# Reading a minibinder's interface with a Rieske domain protein

A loop tryptophan is the landmark of this site on the target, a Rieske domain-containing protein from unclassified Euryarchaeota. A 93-residue minibinder meets it, and the surrounding loops and strands, with two helices.

Target sequence: MTSTTEVGLGGVDEFPEGEMRHVEHMGYDLLLVKLGGRFYALDDACTVSWAMLSEGALDPEGRAVVCTQCKSAFDLETGKPKSGPAKFPLTVYETHVVGGEVIVNFVY

Starting binder: SEEEERRRELERIVESFRKMVEHFRRRLELIREYARREGEEEAEEAFRALLNLLEEAMNRVYYLEREGFRSREIEEIKRSLDELIEEVKRSLQ

Predicted structure:
């Protein structure tokens, strides 16, 4: 059975455009990105370096996050590696806005 | 050369897996701290989630072994993951 938990991350207006934020919930490291007015939620740990992607770089044109350590780029919509040494994707989590609050549907 | 390139790839994979083990060891420590503070019952779901992640990590190692990435270092990584799995299972008893 797959476990699910909704996690409230704060008001939409608390997030600047282009922000990458580390969020910890129940031993999970999550990356939250606001880009183009949309929210993306993924695993924060790079599948190569295991460094926090939130400390890396955002490629807004490519809609990707880039690991500072290994330079793997991951697609924000799918979590799939786009370039670099990564072989395994990041898990992507559903996001939505309810009452002006950002909600991530964490499935594990 | 192709041999040198494959050796470098194996080295990168091993380094990645070592960092992975270190990451999960830290995670286990954080969950144990939570359990001591909030109680073992409160931490049960977190331990189960970690167990699932460790099993997935082991599956990733097996996948790369099947792709031909085998070495003494990979066996050491598998043993480290097995030890972590057993530690989490003991915390769930």
């Amino acid at each position: 059975m797959t476990s699910t938990t909704e996690v409230g991350l704060g008001g939409v207006d608390e997030f600047p455009e282009g922000e990458m934020r580390h969020v910890e919930h129940m031993g999970y490291d999550l990356l939250l990105v606001k880009l183009g007015g949309r929210f993306y939620a993924l695993d924060d740990a790079c599948t190569v370096s295991w460094a926090m992607l939130s400390e890396g770089a955002l490629d807004p044109e490519g809609r990707a996050v880039v690991c500072t350590q290994c330079k793997s780029a991951f697609d924000l919509e799918t979590g799939k590696p786009k370039s670099g040494p990564a072989k395994f994707p990041l898990t992507v989590y559903e996001t939505h806005v309810v009452g002006g609050e950002v909600i991530v549907n964490f499935v594990y | 050369s192709e041999e040198e390139e494959r050796r470098r790839e194996l080295e990168r994979i091993v380094e990645s897996f070592r960092k992975m083990v270190e990451h999960f060891r830290r995670r286990l420590e954080l969950i144990r701290e939570y359990a001591r503070r909030e109680g073992e019952e409160e931490a049960e779901e977190a331990f189960r989630a970690l167990l699932n992640l460790l099993e997935e990590a082991m599956n990733r190692v097996y996948y790369l072994e099947r792709e031909g990435f085998r070495s003494r270092e990979i066996e050491e990584i598998k043993r480290s993951l097995d030890e972590l799995i057993e530690e989490v299972k003991r915390s769930l008893q």

All structures and outcomes here come from computation, and none is measured. Each trial edits the best design so far and is compared with it, and edits carry forward only where stated.

## Helix 2 and the target's M26, Y28 and Y108

Is the A46W variant predicted to bind less well than the starting design? Yes, less well. The binder's A46 only grazes target M26, and with tryptophan there the complex cannot be modelled with confidence. The large ring probably lacks room.

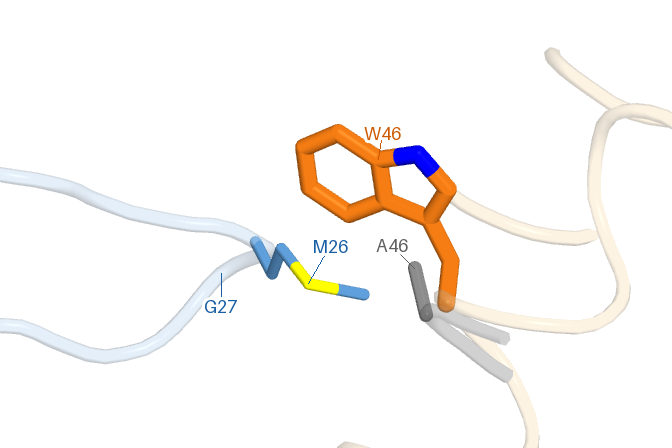
A46W is shown beside target M26 and G27, with the old side chain gray, the new one orange and target residues blue. The close-ups each come from a single predicted structure, whose polar contacts are dashed; the text goes by what most predictions agree on, which may be fewer bonds.

Is the variant with A49M and R60Q expected to bind better or worse? Neither; about the same. Methionine keeps alanine's contacts with target Y28 and Y108 and reaches F106, while glutamine rests on target F88 as arginine does. Binder Y34 also meets target M26, but the added packing brings no net gain.

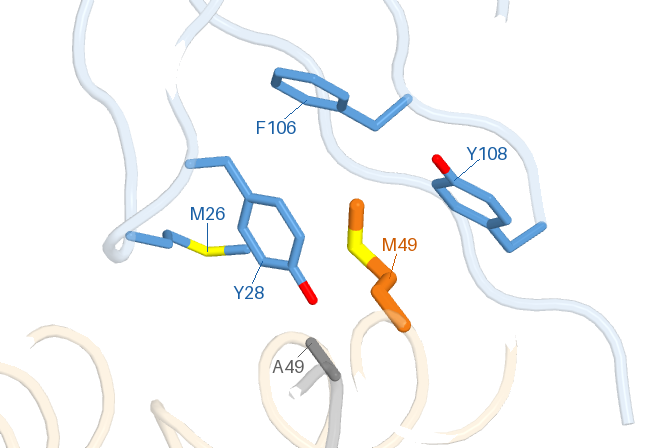
A49M is shown with target M26, Y28, F106 and Y108.

How is predicted binding affected by K19M with A49Y? Negatively. Beforehand, binder K19 on helix 1 lies against target S49 and W50, and binder A49 against target Y28 and Y108. Afterwards the binder's placement is uncertain. Tyrosine may crowd its neighbours, though either edit could be responsible.

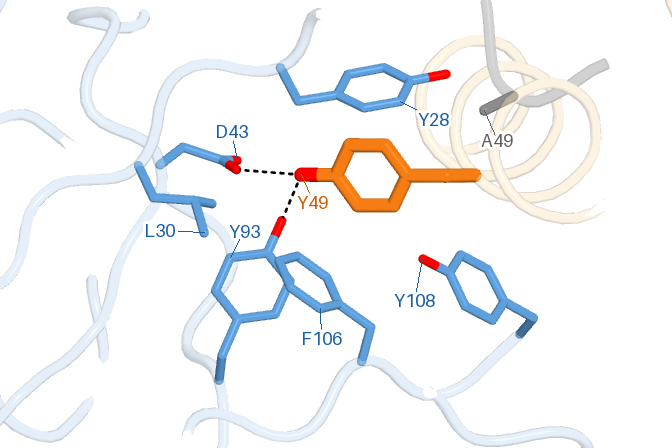
A49Y is shown among target residues including Y28, F106 and Y108.

## Helix 1 and the target's W50 loop

Should H23Y bind less well than the best design so far, by prediction? No, it is predicted to bind far better. Histidine touches only target W50. Tyrosine keeps that contact, packs against target A45 and D29, and hydrogen-bonds to D29. Its longer reach and hydroxyl seem to suit a spot where an aromatic surface adjoins an acid. Y23 carries forward.

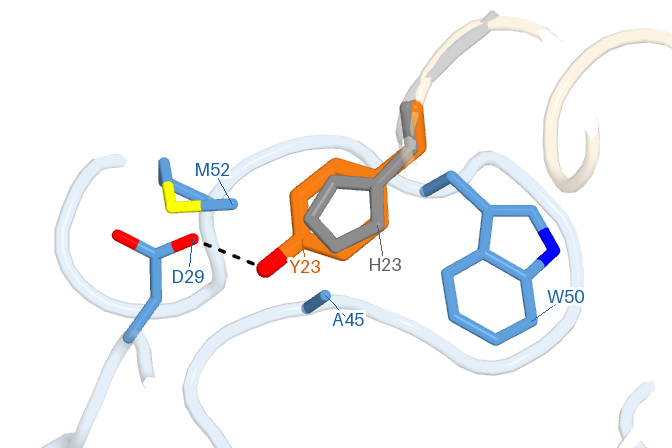
H23Y is shown with target D29, A45, W50 and M52.

Do S16F and R60N make modelled binding better or worse? Far worse. Binder S16 nestles against target V48 and hydrogen-bonds to the backbone of T47 and V48. Binder R60 lies on target F88 and bonds to the backbone of P89. The variant has no reliable placement, perhaps because phenylalanine is bulky and lacks a hydroxyl, though the shorter asparagine may contribute.

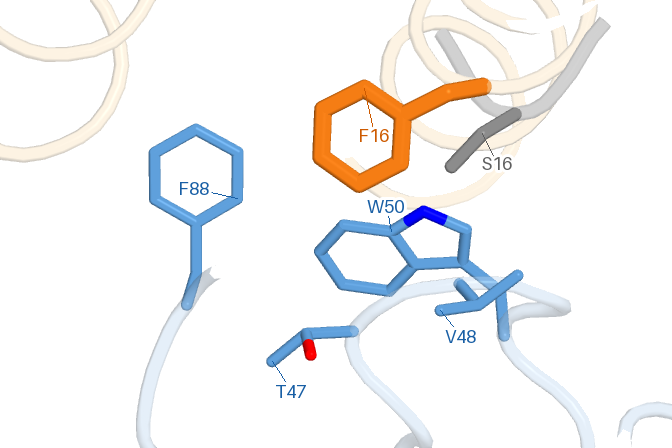
S16F is shown with target T47, V48, W50 and F88.

How do F24L and N52E affect computed binding? Negatively. Binder F24 touches target W50, whereas leucine makes no lasting contact. On helix 2, position 52 only brushes target Y108 with either side chain. Binder R60 also loses its bond to the target's P89 backbone. These losses may explain the decline, but neither edit is tested alone.

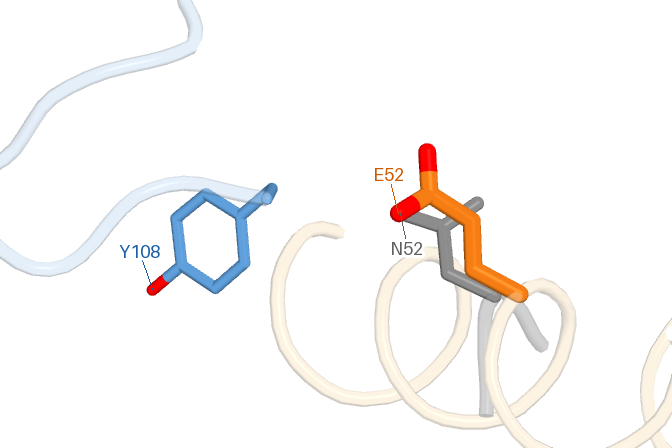
N52E is shown beside target Y108.

## Charged and aromatic contacts along both helices

Is L30R expected to weaken binding? No, it leaves it about the same. On helix 1, leucine scarcely reaches target E24. Arginine forms salt bridges with target E24 and D29, packs against G27 and bonds to its backbone. Meanwhile binder S16 loses its bond to the target's T47 backbone, which may offset the gains. The edit is set aside.

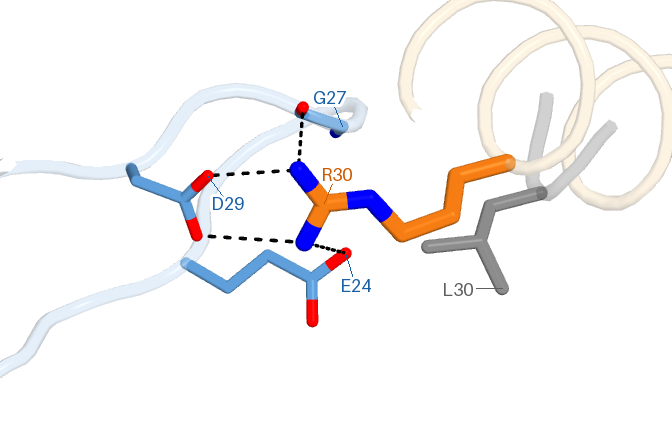
L30R is shown with target E24, G27 and D29.

Is the variant with R60Y and L64M predicted to bind better or worse? Far worse. Both original helix 2 residues lean on target F88. Tyrosine stays there but lacks arginine's bond to the target's P89 backbone, and methionine makes no steady contact. Binder F24 also leaves target W50. Together the edits appear to loosen the fit.

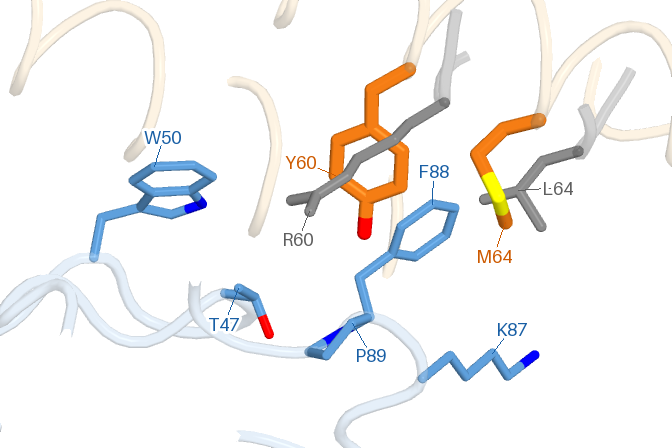
R60Y and L64M are shown with target T47, W50, K87, F88 and P89.

How is modelled binding affected by S16W with A46F? Very negatively. Binder S16 fits against the target's T47 and V48 backbone, and binder A46 against target M26. With rings at both positions, no dependable complex emerges. Crowding is a likely cause and fits the earlier large replacements at each, although the blame cannot be divided.

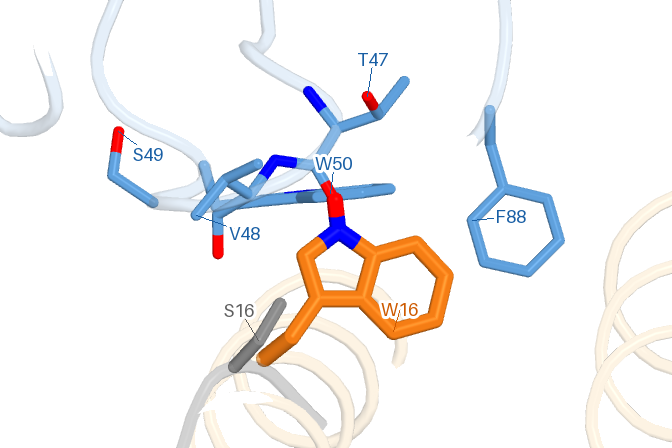
S16W is shown with target T47, V48, S49, W50 and F88.

Is A49M alone predicted to bind less well than the best design so far? Yes, less well. Alanine and methionine both touch target Y28 and Y108, so the contacts do not explain the drop. The earlier neutral result differs in having H23 and Q60 in the binder, but neither trial shows a benefit from methionine.

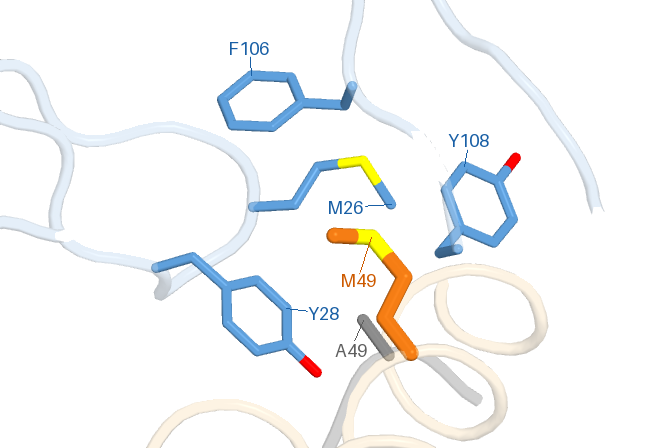
A49M is shown beside target M26, Y28, F106 and Y108.

Does E9L make computed binding better or worse? Far worse. Binder E9, early in helix 1, forms a salt bridge with target K87, while leucine finds no stable partner. Binder E45 also loses its hold on target Y108, and binder R60 its bond to target P89. The charge pair may therefore help position the whole binder.

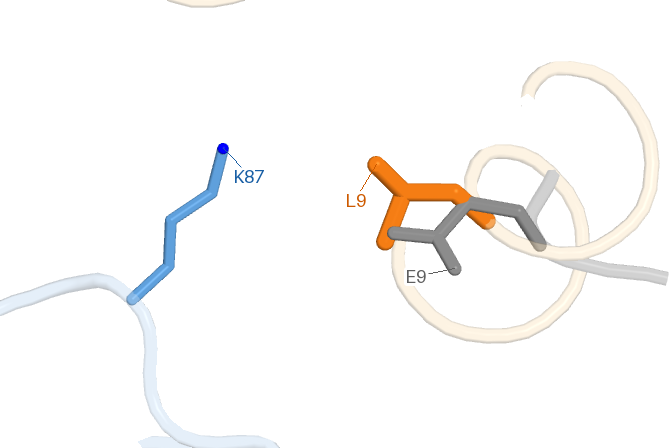
E9L is shown beside target K87.

## The target's acidic residues and their neighbours

How is predicted binding affected by L30R with L53K? Positively. Arginine again replaces a glancing contact with salt bridges to target E24 and D29 and a bond to the G27 backbone. On helix 2, lysine trades leucine's packing on target Y28 for a salt bridge with target D43 and a hydrogen bond to T91. Since L30R alone is neutral, L53K appears to make the difference, at least alongside R30. Both edits carry forward.

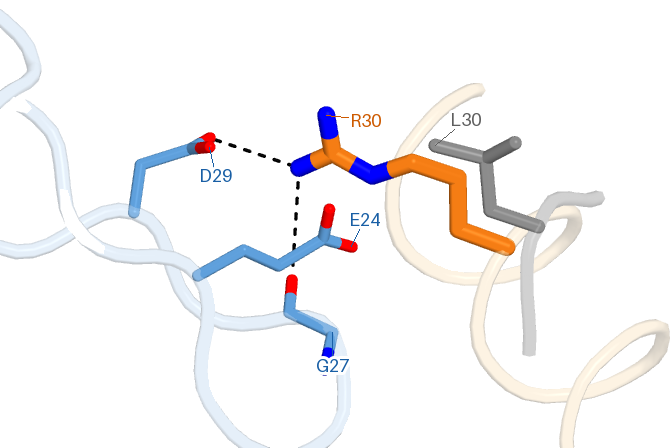
L30R is shown near target E24, G27 and D29.

Are R30Q and E56S expected to weaken binding? Yes, greatly. Glutamine loses arginine's salt bridges and backbone bond and merely skims target G27. Binder position 56, on helix 2, has no steady contact before or after. New links from binder R27 to target D29 and binder K53 to target Y93 do not compensate. Losing arginine is the likelier cause, though it is not isolated.

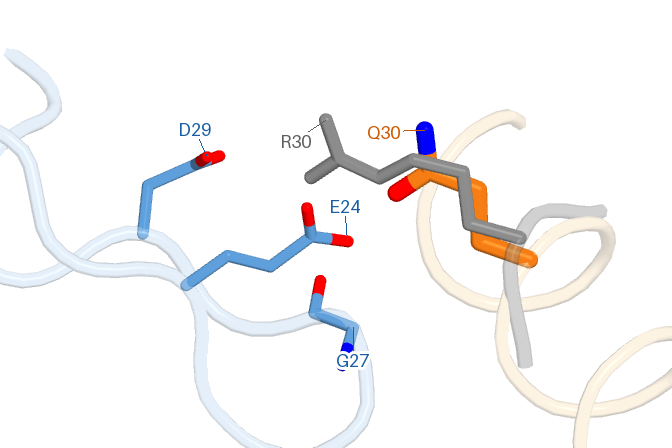
R30Q is shown with target E24, G27 and D29.

## Around the target's Y28 and W50

Do M20V and L50W make predicted binding better or worse? Far worse. Valine on helix 1 still touches target W50, as methionine does. Binder L50 bonds through its backbone to target Y28, whereas tryptophan bonds to the target's M26 backbone and covers G27 and Y28. Among other shifts, binder R27 leaves target Y28 and takes over binder R30's salt bridge with target D29. The ring may disturb this network, or valine may pack less fully.

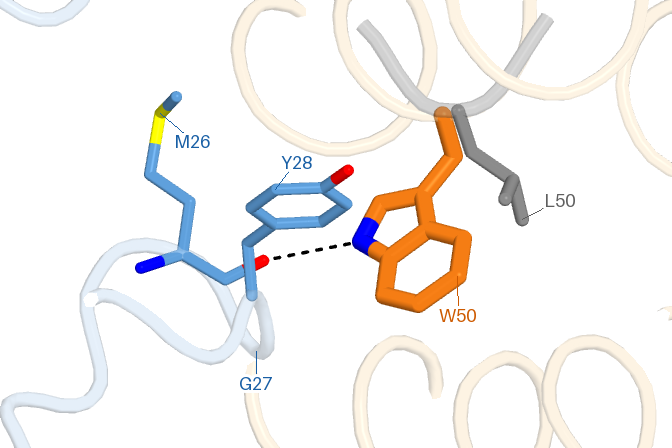
L50W is shown with target M26, G27 and Y28.

How do K19H and Y23W affect modelled binding? Very negatively. Histidine keeps lysine's contact with target W50 but loses S49. Tryptophan keeps tyrosine's packing on target A45 and W50 but loses the hydrogen bond to D29. Binder F24 also parts from target W50. Aromatic packing alone may be insufficient at position 23, though K19H could share the blame.

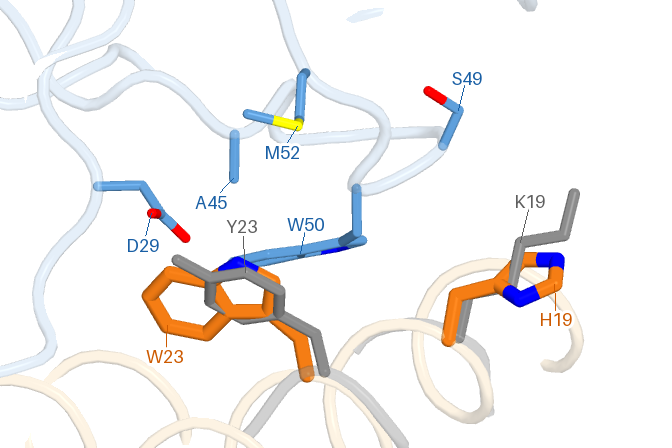
Y23W and K19H are shown with target D29, A45, S49, W50 and M52.

Is the variant with E45V and L50E predicted to bind less well? No, better. On helix 2, valine gives up glutamate's hydrogen bonds to target T5 and Y108 but still packs against M26 and Y108. Binder E50 keeps the backbone bond to target Y28 and adds one from its side chain. Binder R48 gains contact with target Y108 and binder K53 with target Y93, while binder F24 loses target W50. Valine may suit this largely nonpolar patch, and glutamate the tyrosine hydroxyl, but neither earns sole credit. Both carry forward.

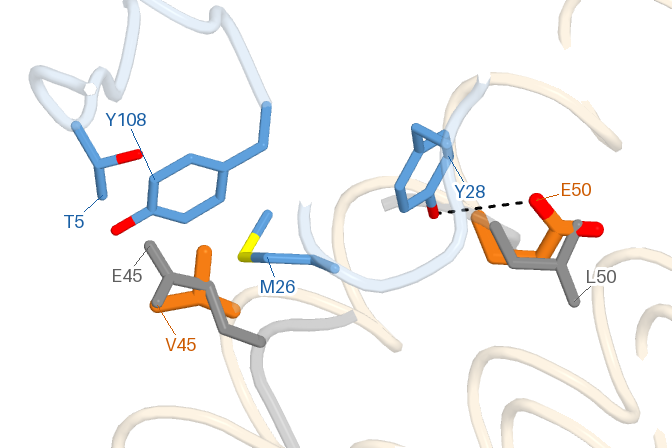
E45V and L50E are shown with target T5, M26, Y28 and Y108.

## The whole interface

The best design overall carries H23Y, L30R, E45V, L50E and L53K. Its interface is modelled confidently, and it is predicted to bind far better than the start.

Its sequence: SEEEERRRELERIVESFRKMVEYFRRRLERIREYARREGEEEAEVAFRAELNKLEEAMNRVYYLEREGFRSREIEEIKRSLDELIEEVKRSLQ

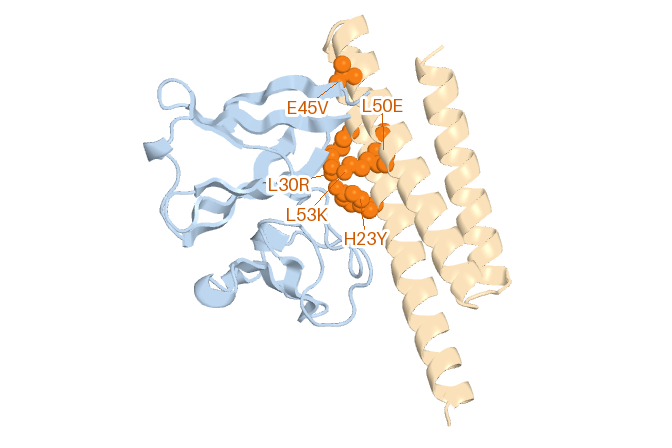
The whole complex is shown with the target pale blue, the binder pale orange and side chains that differ from the start as orange spheres.

On helix 1, the predictions favor tyrosine at 23, spanning target W50 and D29, and an acid at 9, facing target K87. With less direct evidence, they favor a small hydrogen-bonding residue at 16, lysine and methionine at 19 and 20 against target W50, and arginine at 30 beside target E24 and D29.

On helix 2, they favor lysine at 53 near target D43, valine at 45 together with glutamate at 50, alanines at 46 and 49, and arginine and leucine at 60 and 64 against target F88. They disfavor variants that put large rings at binder positions 16, 46, 49 or 50, or that remove the charges at 9 and 30.